The target is a TetR/AcrR family transcriptional regulator from Desulfovibrio.

Target sequence: MPRPSRKIAIMQAAARLFAAKGYNAVSVRDIAAEMELTPASLYYYFPDKETLYRQTLVMVFTGVQSAFKAPQGTTGIEKMECLIRNVVTYCCGNPIFTRLLLRELNEGLEERLHFLADSVFATLHENFIKILAQYGIRDTERIMESIESSLIGYLQLSRVSHSLRHYAGHPLTAAVIAERICAQIRRELQP

Starting minibinder sequence: MTEEEYRRALRYAREYYDMFLDYKEEMGDSDDDETSAFLNFLYSQFERFRERVAAYREERRRRR

Backbone model:
């Protein structure tokens, strides 16, 4: 398999550290040490921590588009449900993506959040809506809001669900989350 | 579109174009699918914001 460029490798290491510790707790020196580089070498690729972080987030968040692959199914609703399962599976299987997403939604600086929202999030949102429209799903904007809010809610809850009496013994796995979202959307699509 | 949204679009167009150039230079010989997808995403974002900038300037021009 081809090795990633040095710049990509730095962002991958940064993503792990930022996801684990948060933006403020990670220094350029920490990332350089992870890569066995000097801080000066890292500054050659990225002029400052904010630039490295923003570019790292763009890379990480665009990765979810791999989950938008052609879904299985005969009906539009079946295709939509498969697509929901694919996205949920991606989020649950990519903890760096999910942790960074939740951190930015909860703690992100206003200007960075505007940047992500206007570029990455808007593009992903628009692409998903187009796919739903191609499947014949109506009211795609409202349905997409429901999918997005439910997914974020379940991803956050899964971090503590084993401690809550309702969820004791019933972990919020990808399969459980996907089915609950699909069931909710099916109800919202009923006449 | 507000003036603030216009200024952001102009800044984002420049940022994505600069990223595209940097990563294209860094990865110029790579042909793996993930690298190509990332480069394509960067360039498409540049185009998207450039189009917004152009549309805003045209609207302002027509109102004068």
């Amino acid at each position: 398999m081809p090795r990633p460029s040095r710049k990509i490798a730095i962002m991958q290491a940064a993503a792990r550290l930022f996801a684990a510790k948060g933006y403020n707790a990670v220094s350029v020196r920490d990332i350089a040490a992870e890569m066995e580089l000097t801080p000066a070498s890292l500054y050659y690729y990225f002029p400052d921590k904010e630039t490295l972080y923003r570019q790292t987030l763009v890379m990480v968040f665009t990765g979810v588009q791999s989950a938008f692959k052609a879904p299985q199914g005969t009906t539009g609703i079946e295709k939509m449900e498969c697509l929901i399962r694919n996205v949920v599976t991606y989020c649950c299987g990519n903890p760096i993506f999910t942790r960074l997403l939740l951190r930015e939604l909860n703690e992100g600086l206003e200007e960075r959040l505007h940047f992500l929202a206007d570029s990455v999030f808007a593009t992903l949102h628009e692409n998903f809506i187009k796919i739903l429209a191609q499947y014949g799903i109506r009211d795609t904007e409202r349905i997409m809001e429901s999918i997005e809010s439910s997914l974020i809610g379940y991803l956050q809850l899964s971090r503590v669900s084993h401690s809550l009496r309702h969820y004791a013994g019933h972990p919020l796995t990808a399969a459980v989350i996907a089915e609950r979202i699909c069931a909710q959307i099916r109800r919202e699509l009923q006449p | 579109m507000t003036e603030e949204e216009y200024r952001r679009a102009l800044r984002y167009a420049r940022e994505y174009y600069d990223m595209f150039l940097d990563y294209k230079e860094e990865m110029g010989d790579s042909d793996d699918d993930e690298t190509s997808a990332f480069l394509n995403f960067l360039y498409s974002q540049f185009e998207r914001f450039r189009e917004r900038v152009a549309a805003y300037r045209e609207e302002r021009r027509r109102r004068r």

Every structure and binding effect described here is a computational prediction, not a measurement.

## Variant 1: positions 16 and 38

The starting binder, our first template, takes two swaps: Y to L at position 16 in helix 1, and F to Y at position 38 in helix 2. Y16 rests against target F115 and S119, hydrogen bonding to the serine, while F38 contacts target I8, V58 and M59.

The pair is likely a large setback and is dropped. L16 keeps only F115, and Y38 exchanges I8 for target T62. Losing a ring or pushing a hydroxyl into a greasy patch could each be responsible.

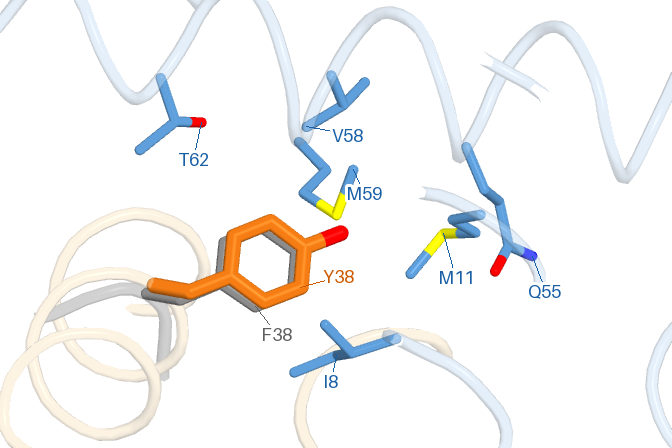
F to Y at binder position 38, with the old side chain gray, the new one orange, and target residues including I8, V58, M59 and T62 blue. The close-ups each come from a single predicted structure, whose polar contacts are dashed; the text counts only contacts that most of the models share.

## Variant 2: position 42

L to K at position 42 replaces a helix 2 leucine that only grazes target V58. The likely effect is that predicted binding gets weaker, so the template stands.

K42 finds no lasting partner on the target. The contacts explain little, though a charge may be unwelcome so near a hydrophobic surface.

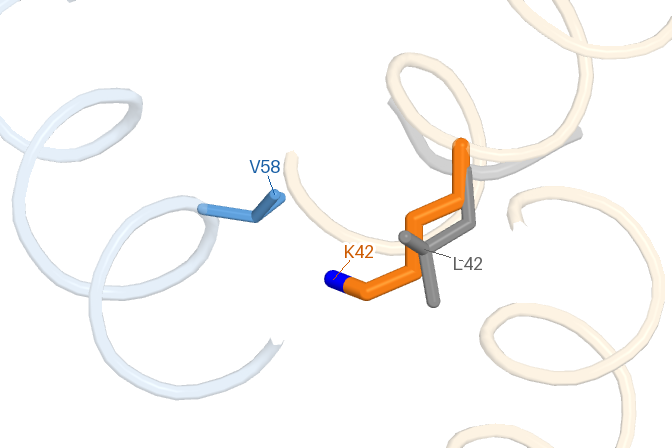
L to K at binder position 42, beside target V58.

## Variant 3: positions 27 and 49

Here M to V at position 27 comes with F to L at position 49. M27, in helix 1, leans on target I8, and F49, in helix 2, lies against target D118 and S119.

By the prediction, this variant probably binds more strongly, and it becomes the template. Both smaller residues make only glancing contact, but binder R8 gains a salt bridge to target D118, and binder Y12 and Y16 reach target H114 and V58, respectively. Less bulk may let helix 1 settle better, though I cannot credit either swap alone.

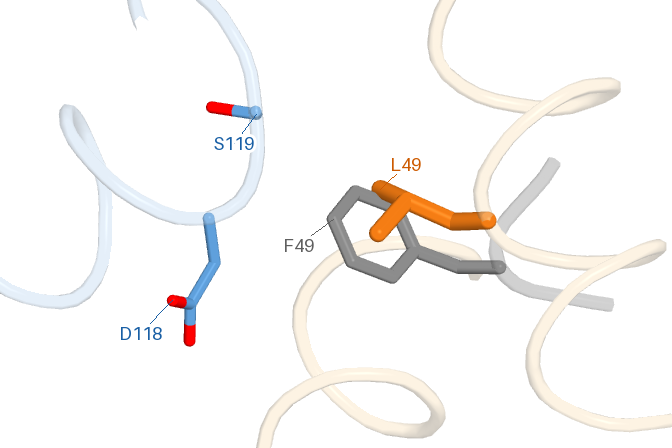
F to L at binder position 49, with target D118 and S119.

## Variant 4: positions 8 and 41

The swaps are R to K at position 8 in helix 1 and F to Y at position 41 in helix 2. R8 lies against target H114 and pairs with D118; F41 sits among target V58, T62, Q65 and V120.

My guess from the modelling is that the pair greatly weakens binding, and neither swap is kept. K8 loses the salt bridge and just brushes H114, while Y41 loses V120. Lysine's shorter reach could be at fault, as could the cost of burying tyrosine's hydroxyl.

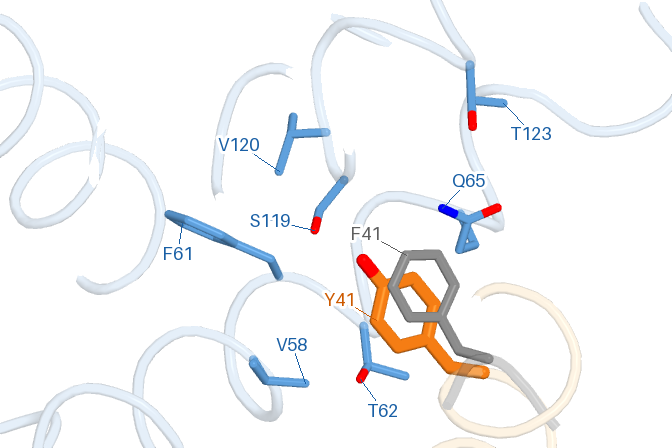
F to Y at binder position 41, among target V58, T62, Q65 and V120.

## Variant 5: positions 19 and 35

M to T at position 19 is paired with T to Y at position 35. M19, in helix 1, contacts target Q55, and T35, in helix 2, skims target I8.

With these swaps on the binder, predicted binding is down against the template, which stays. T19 still meets Q55 and Y35 now presses on I8, but binder Y23 no longer packs against Q55. The contacts give no clear cause; threonine's poorer helix propensity at 19 is one possibility.

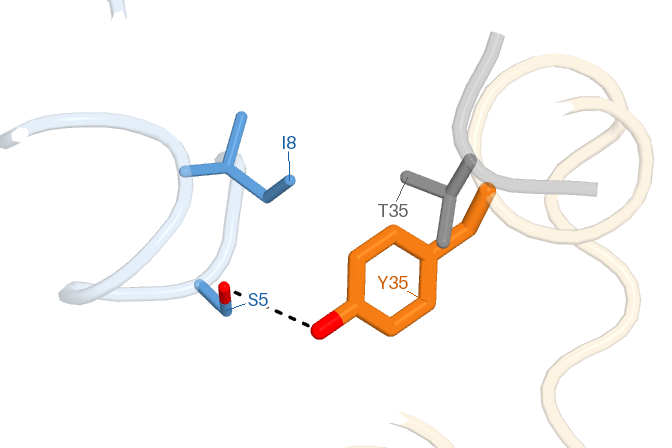
T to Y at binder position 35, near target S5 and I8.

## Variant 6: positions 35 and 42

Helix 2 takes T to S at position 35 and L to I at position 42. The old residues lightly touch target I8 and V58, respectively.

These swaps are expected to make the binder hold the target no differently, and they are not carried forward. Both light contacts persist, and binder Q45 adds a hydrogen bond to the backbone of target V120. These edge positions seem to tolerate swaps that preserve their chemistry.

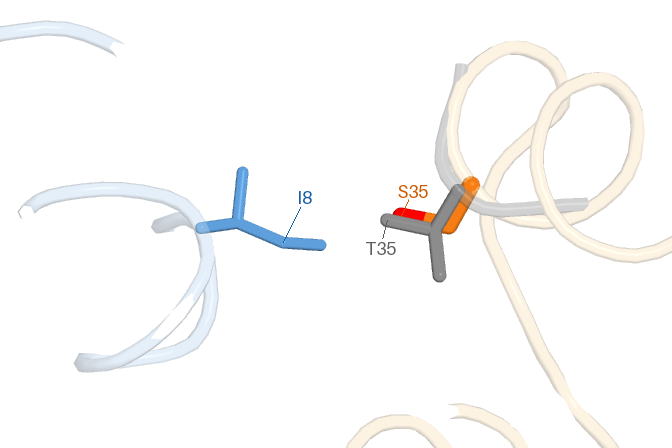
T to S at binder position 35, beside target I8.

## Variant 7: position 38

F to Q at position 38 replaces the helix 2 ring that, in the present template, nestles against target M11, V58 and M59. This swap is likely a major setback, and F38 stays.

Q38 hydrogen bonds to target T62 but gives up the hydrophobic packing, and binder Y23 loses target K7 and Q55. I infer that a polar bond at the rim cannot make up for uncovering this nonpolar patch.

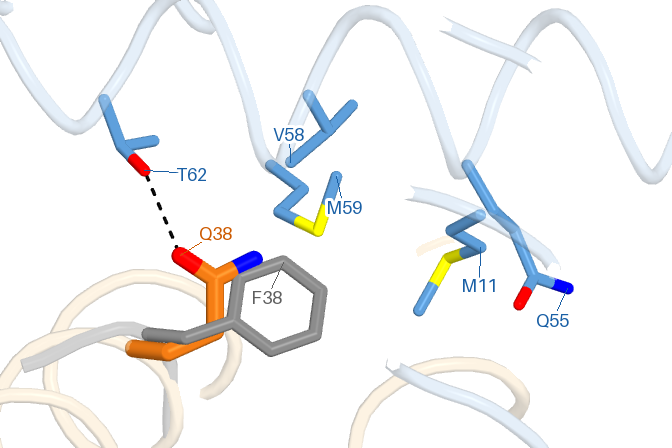
F to Q at binder position 38, with target M11, V58, M59 and T62.

## Variant 8: positions 26 and 48

This variant combines E to R at position 26 with R to L at position 48. E26, in helix 1, lies against target S5 and K7. R48, in helix 2, hydrogen bonds to the target's D118 backbone, contacts its A122 and forms a salt bridge with its E126.

The likely effect is weaker computed binding, so both are set aside. R26 touches target K7 and Y45, bringing like charges together, while L48 only skims its surroundings. Repulsion and loose packing may both contribute.

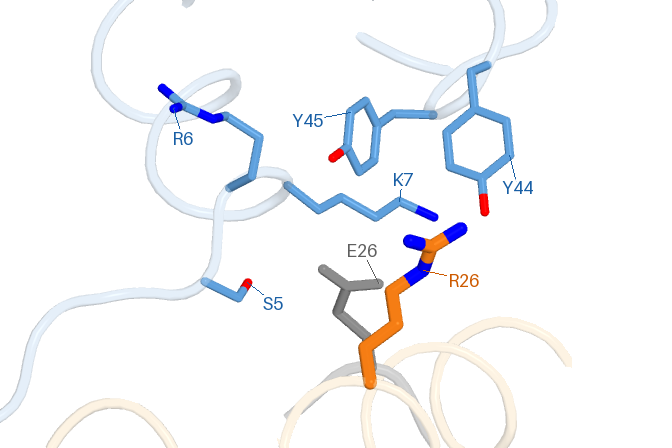
E to R at binder position 26, near target S5, K7 and Y45.

## Variant 9: position 26

E to K at position 26 reverses the charge beside target S5 and K7, with no accompanying swap. In the model, this variant probably binds less strongly, and E26 is retained.

K26 leaves those partners for target Y44 and Y45, hydrogen bonding to the Y44 backbone. Taken with the arginine result, this suggests that the target's basic stretch around R6 and K7 suits an acidic neighbour better than a positive one.

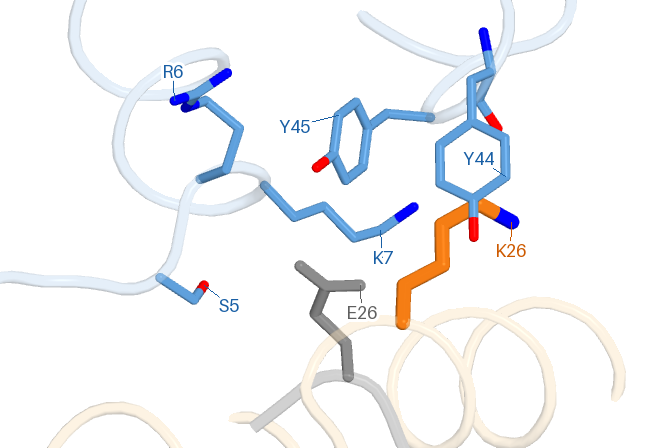
E to K at binder position 26, with target K7, Y44 and Y45.

## Variant 10: position 8

R to L at position 8 replaces the helix 1 arginine that contacts target H114 and pairs with D118. My reading of the prediction is that it weakens binding sharply, so the template is unchanged.

L8 rests on target E111 instead. Binder R52 takes up D118, and binder R48 loses its bridge to target E126. That rearrangement apparently cannot replace arginine's combination of length, charge and a flat end to lay against histidine.

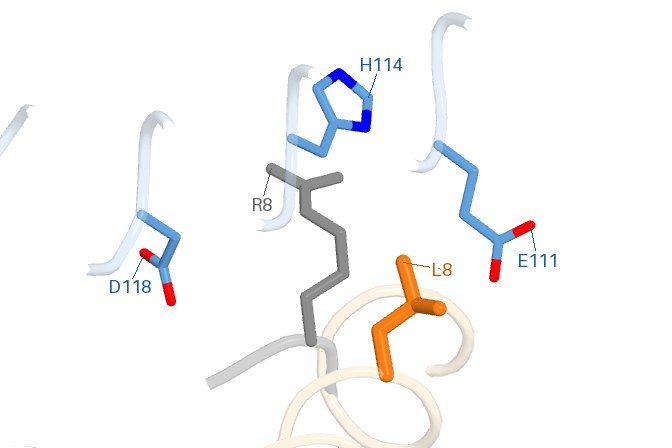
R to L at binder position 8, among target E111, H114 and D118.

## Variant 11: position 48

R to F at position 48 puts a ring in place of the helix 2 arginine that engages the target's D118 backbone, A122 and E126. With this swap on the binder, predicted binding is up against the template, and the variant takes its place.

F48 lies across target A122, T123 and E126. Nearby, binder Q45 shifts its packing from target S119 to V120 and T123, and hydrogen bonds to the V120 backbone. A broad ring seems to cover this surface as leucine cannot, outweighing the lost polar bonds.

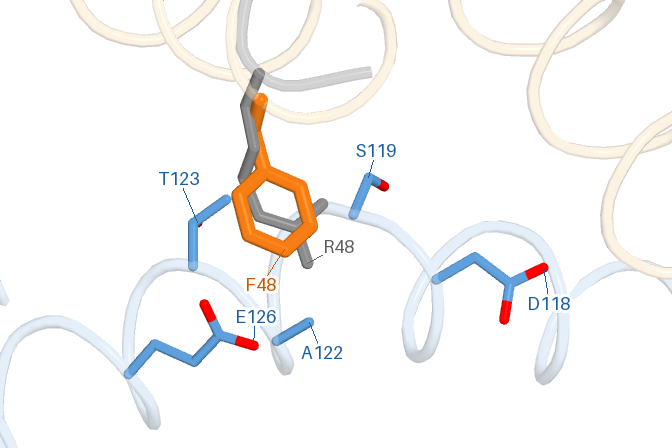
R to F at binder position 48, with target D118, A122, T123 and E126.

## Variant 12: positions 30 and 52

Next come S to N at position 30, in the loop, and R to K at position 52, in helix 2. S30 has no stable contact with the target, and R52 just reaches target E126.

The pair is predicted to make the binder engage the target no differently and is not adopted. N30 grazes target R3, and K52 has no settled partner. Both positions probably contribute little to the interface.

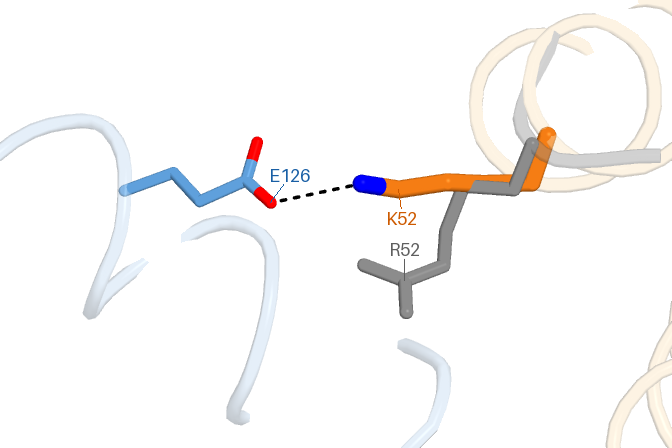
R to K at binder position 52, near target E126.

## Variant 13: positions 19 and 38

M to T at position 19 returns, now with F to N at position 38. M19 touches target Q55 from helix 1, and F38 covers target M11, V58 and M59 from helix 2.

The combination is likely a severe setback and is discarded. The binder cannot be placed reliably on the target, so there are no new contacts to read. Given the glutamine result, I suspect the loss of F38, although T19 may add to the damage.

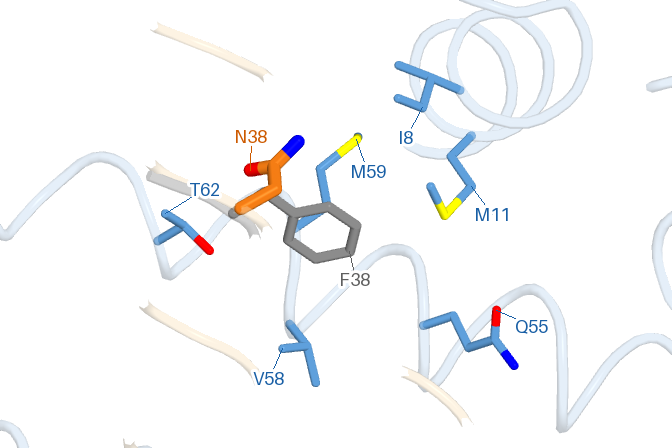
F to N at binder position 38, with the variant overlaid on the template's pose beside target M11, V58 and M59.

## Variant 14: position 16

Y to F at position 16 removes a hydroxyl from helix 1. Y16 packs against target V58, F115 and S119 and hydrogen bonds to that serine.

The likely effect is that modelled binding gets neither stronger nor weaker, and Y16 stays. F16 keeps the packing without the hydrogen bond, which suggests that the ring does the useful work.

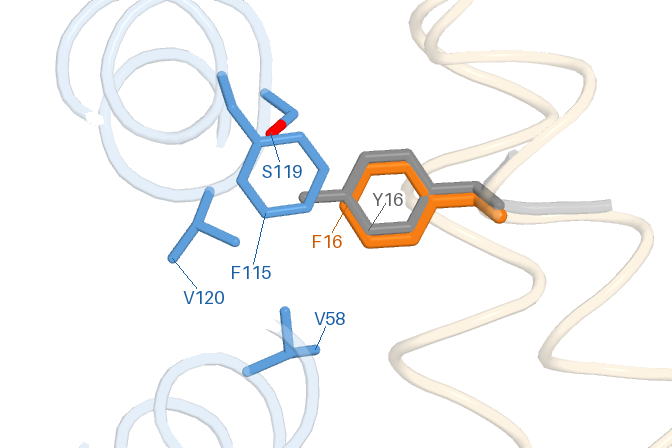
Y to F at binder position 16, against target V58, F115 and S119.

## Variant 15: position 41

F to W at position 41 enlarges the helix 2 ring seated among target V58, T62, Q65, V120 and L124. As computed, this variant probably binds about as strongly, so F41 remains.

W41 keeps those partners, adds target F61 and T123, and hydrogen bonds to the V58 backbone, while binder E26 loses its hydrogen bond to target S5. The site appears to have room for a larger ring; why the extra contacts bring no gain is unclear.

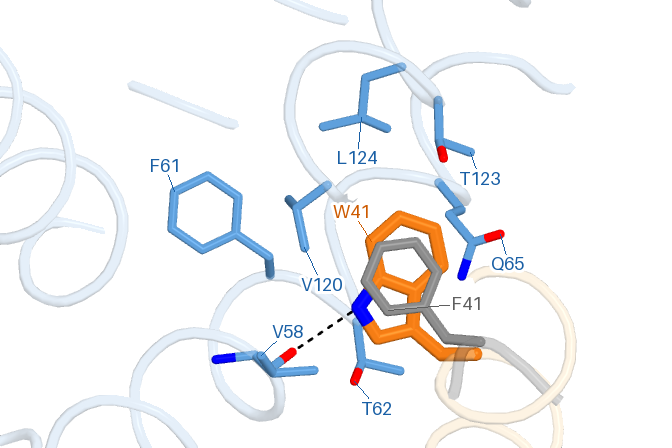
F to W at binder position 41, among target V58, F61, T62, V120 and L124.

## Variant 16: position 23

Y to V at position 23 trims a helix 1 residue that spans target K7, I8, M11 and Q55 and hydrogen bonds to that glutamine. My guess from the model is that this leaves binding essentially unchanged, and the template keeps Y23.

V23 touches only K7. However, binder F38 picks up target I8, binder M19 reaches target F115, and binder Y12 packs against target E111. These adjustments may offset the loss.

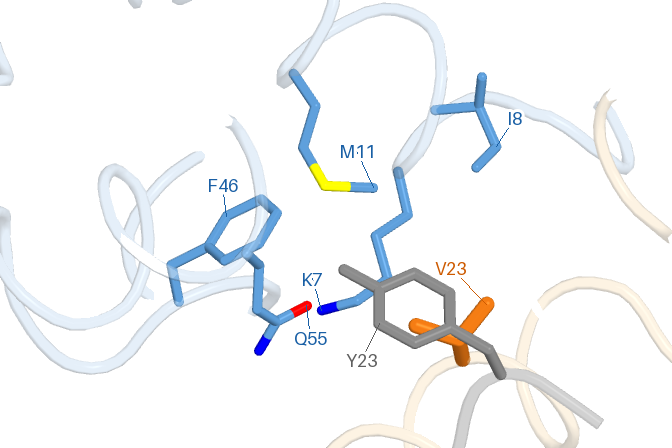
Y to V at binder position 23, with target K7, I8, M11 and Q55.

## The resulting design

The best design is variant 11, which carries M to V at position 27, R to F at position 48 and F to L at position 49. It is predicted to bind better than the start, with a confidently modelled interface.

Final sequence: MTEEEYRRALRYAREYYDMFLDYKEEVGDSDDDETSAFLNFLYSQFEFLRERVAAYREERRRRR

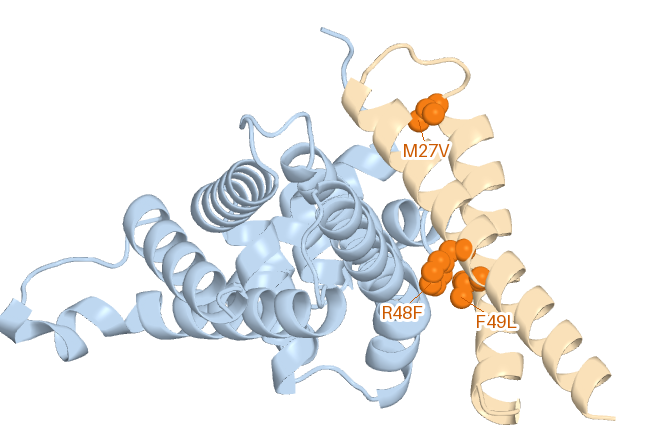
The whole final complex, with the target pale blue, the binder pale orange, and the side chains that differ from the start as orange spheres.

## What this target wants

The predictions favor an aromatic centre on the binder: F38 over target M11, V58 and M59, F or W at 41 between target V58 and V120, and Y or F at 16 against target F115. Beside this centre they prefer phenylalanine to arginine at binder position 48, and the smaller V27 and L49, tested only together. Binder Y23 looks replaceable despite its broad contacts.

Around the edge, they favor complementary charge, with binder R8 by target H114 and D118 and binder E26 near target K7. Binder R11, E15 and D22 also pair with target E111, R54 and K7, respectively, but like the contacts of binder Y12 and Q45, these go untested by any swap.

On the binder, the predictions argue against a polar side chain at 38, a positive charge at 26 or 42, and giving up the arginine at 8.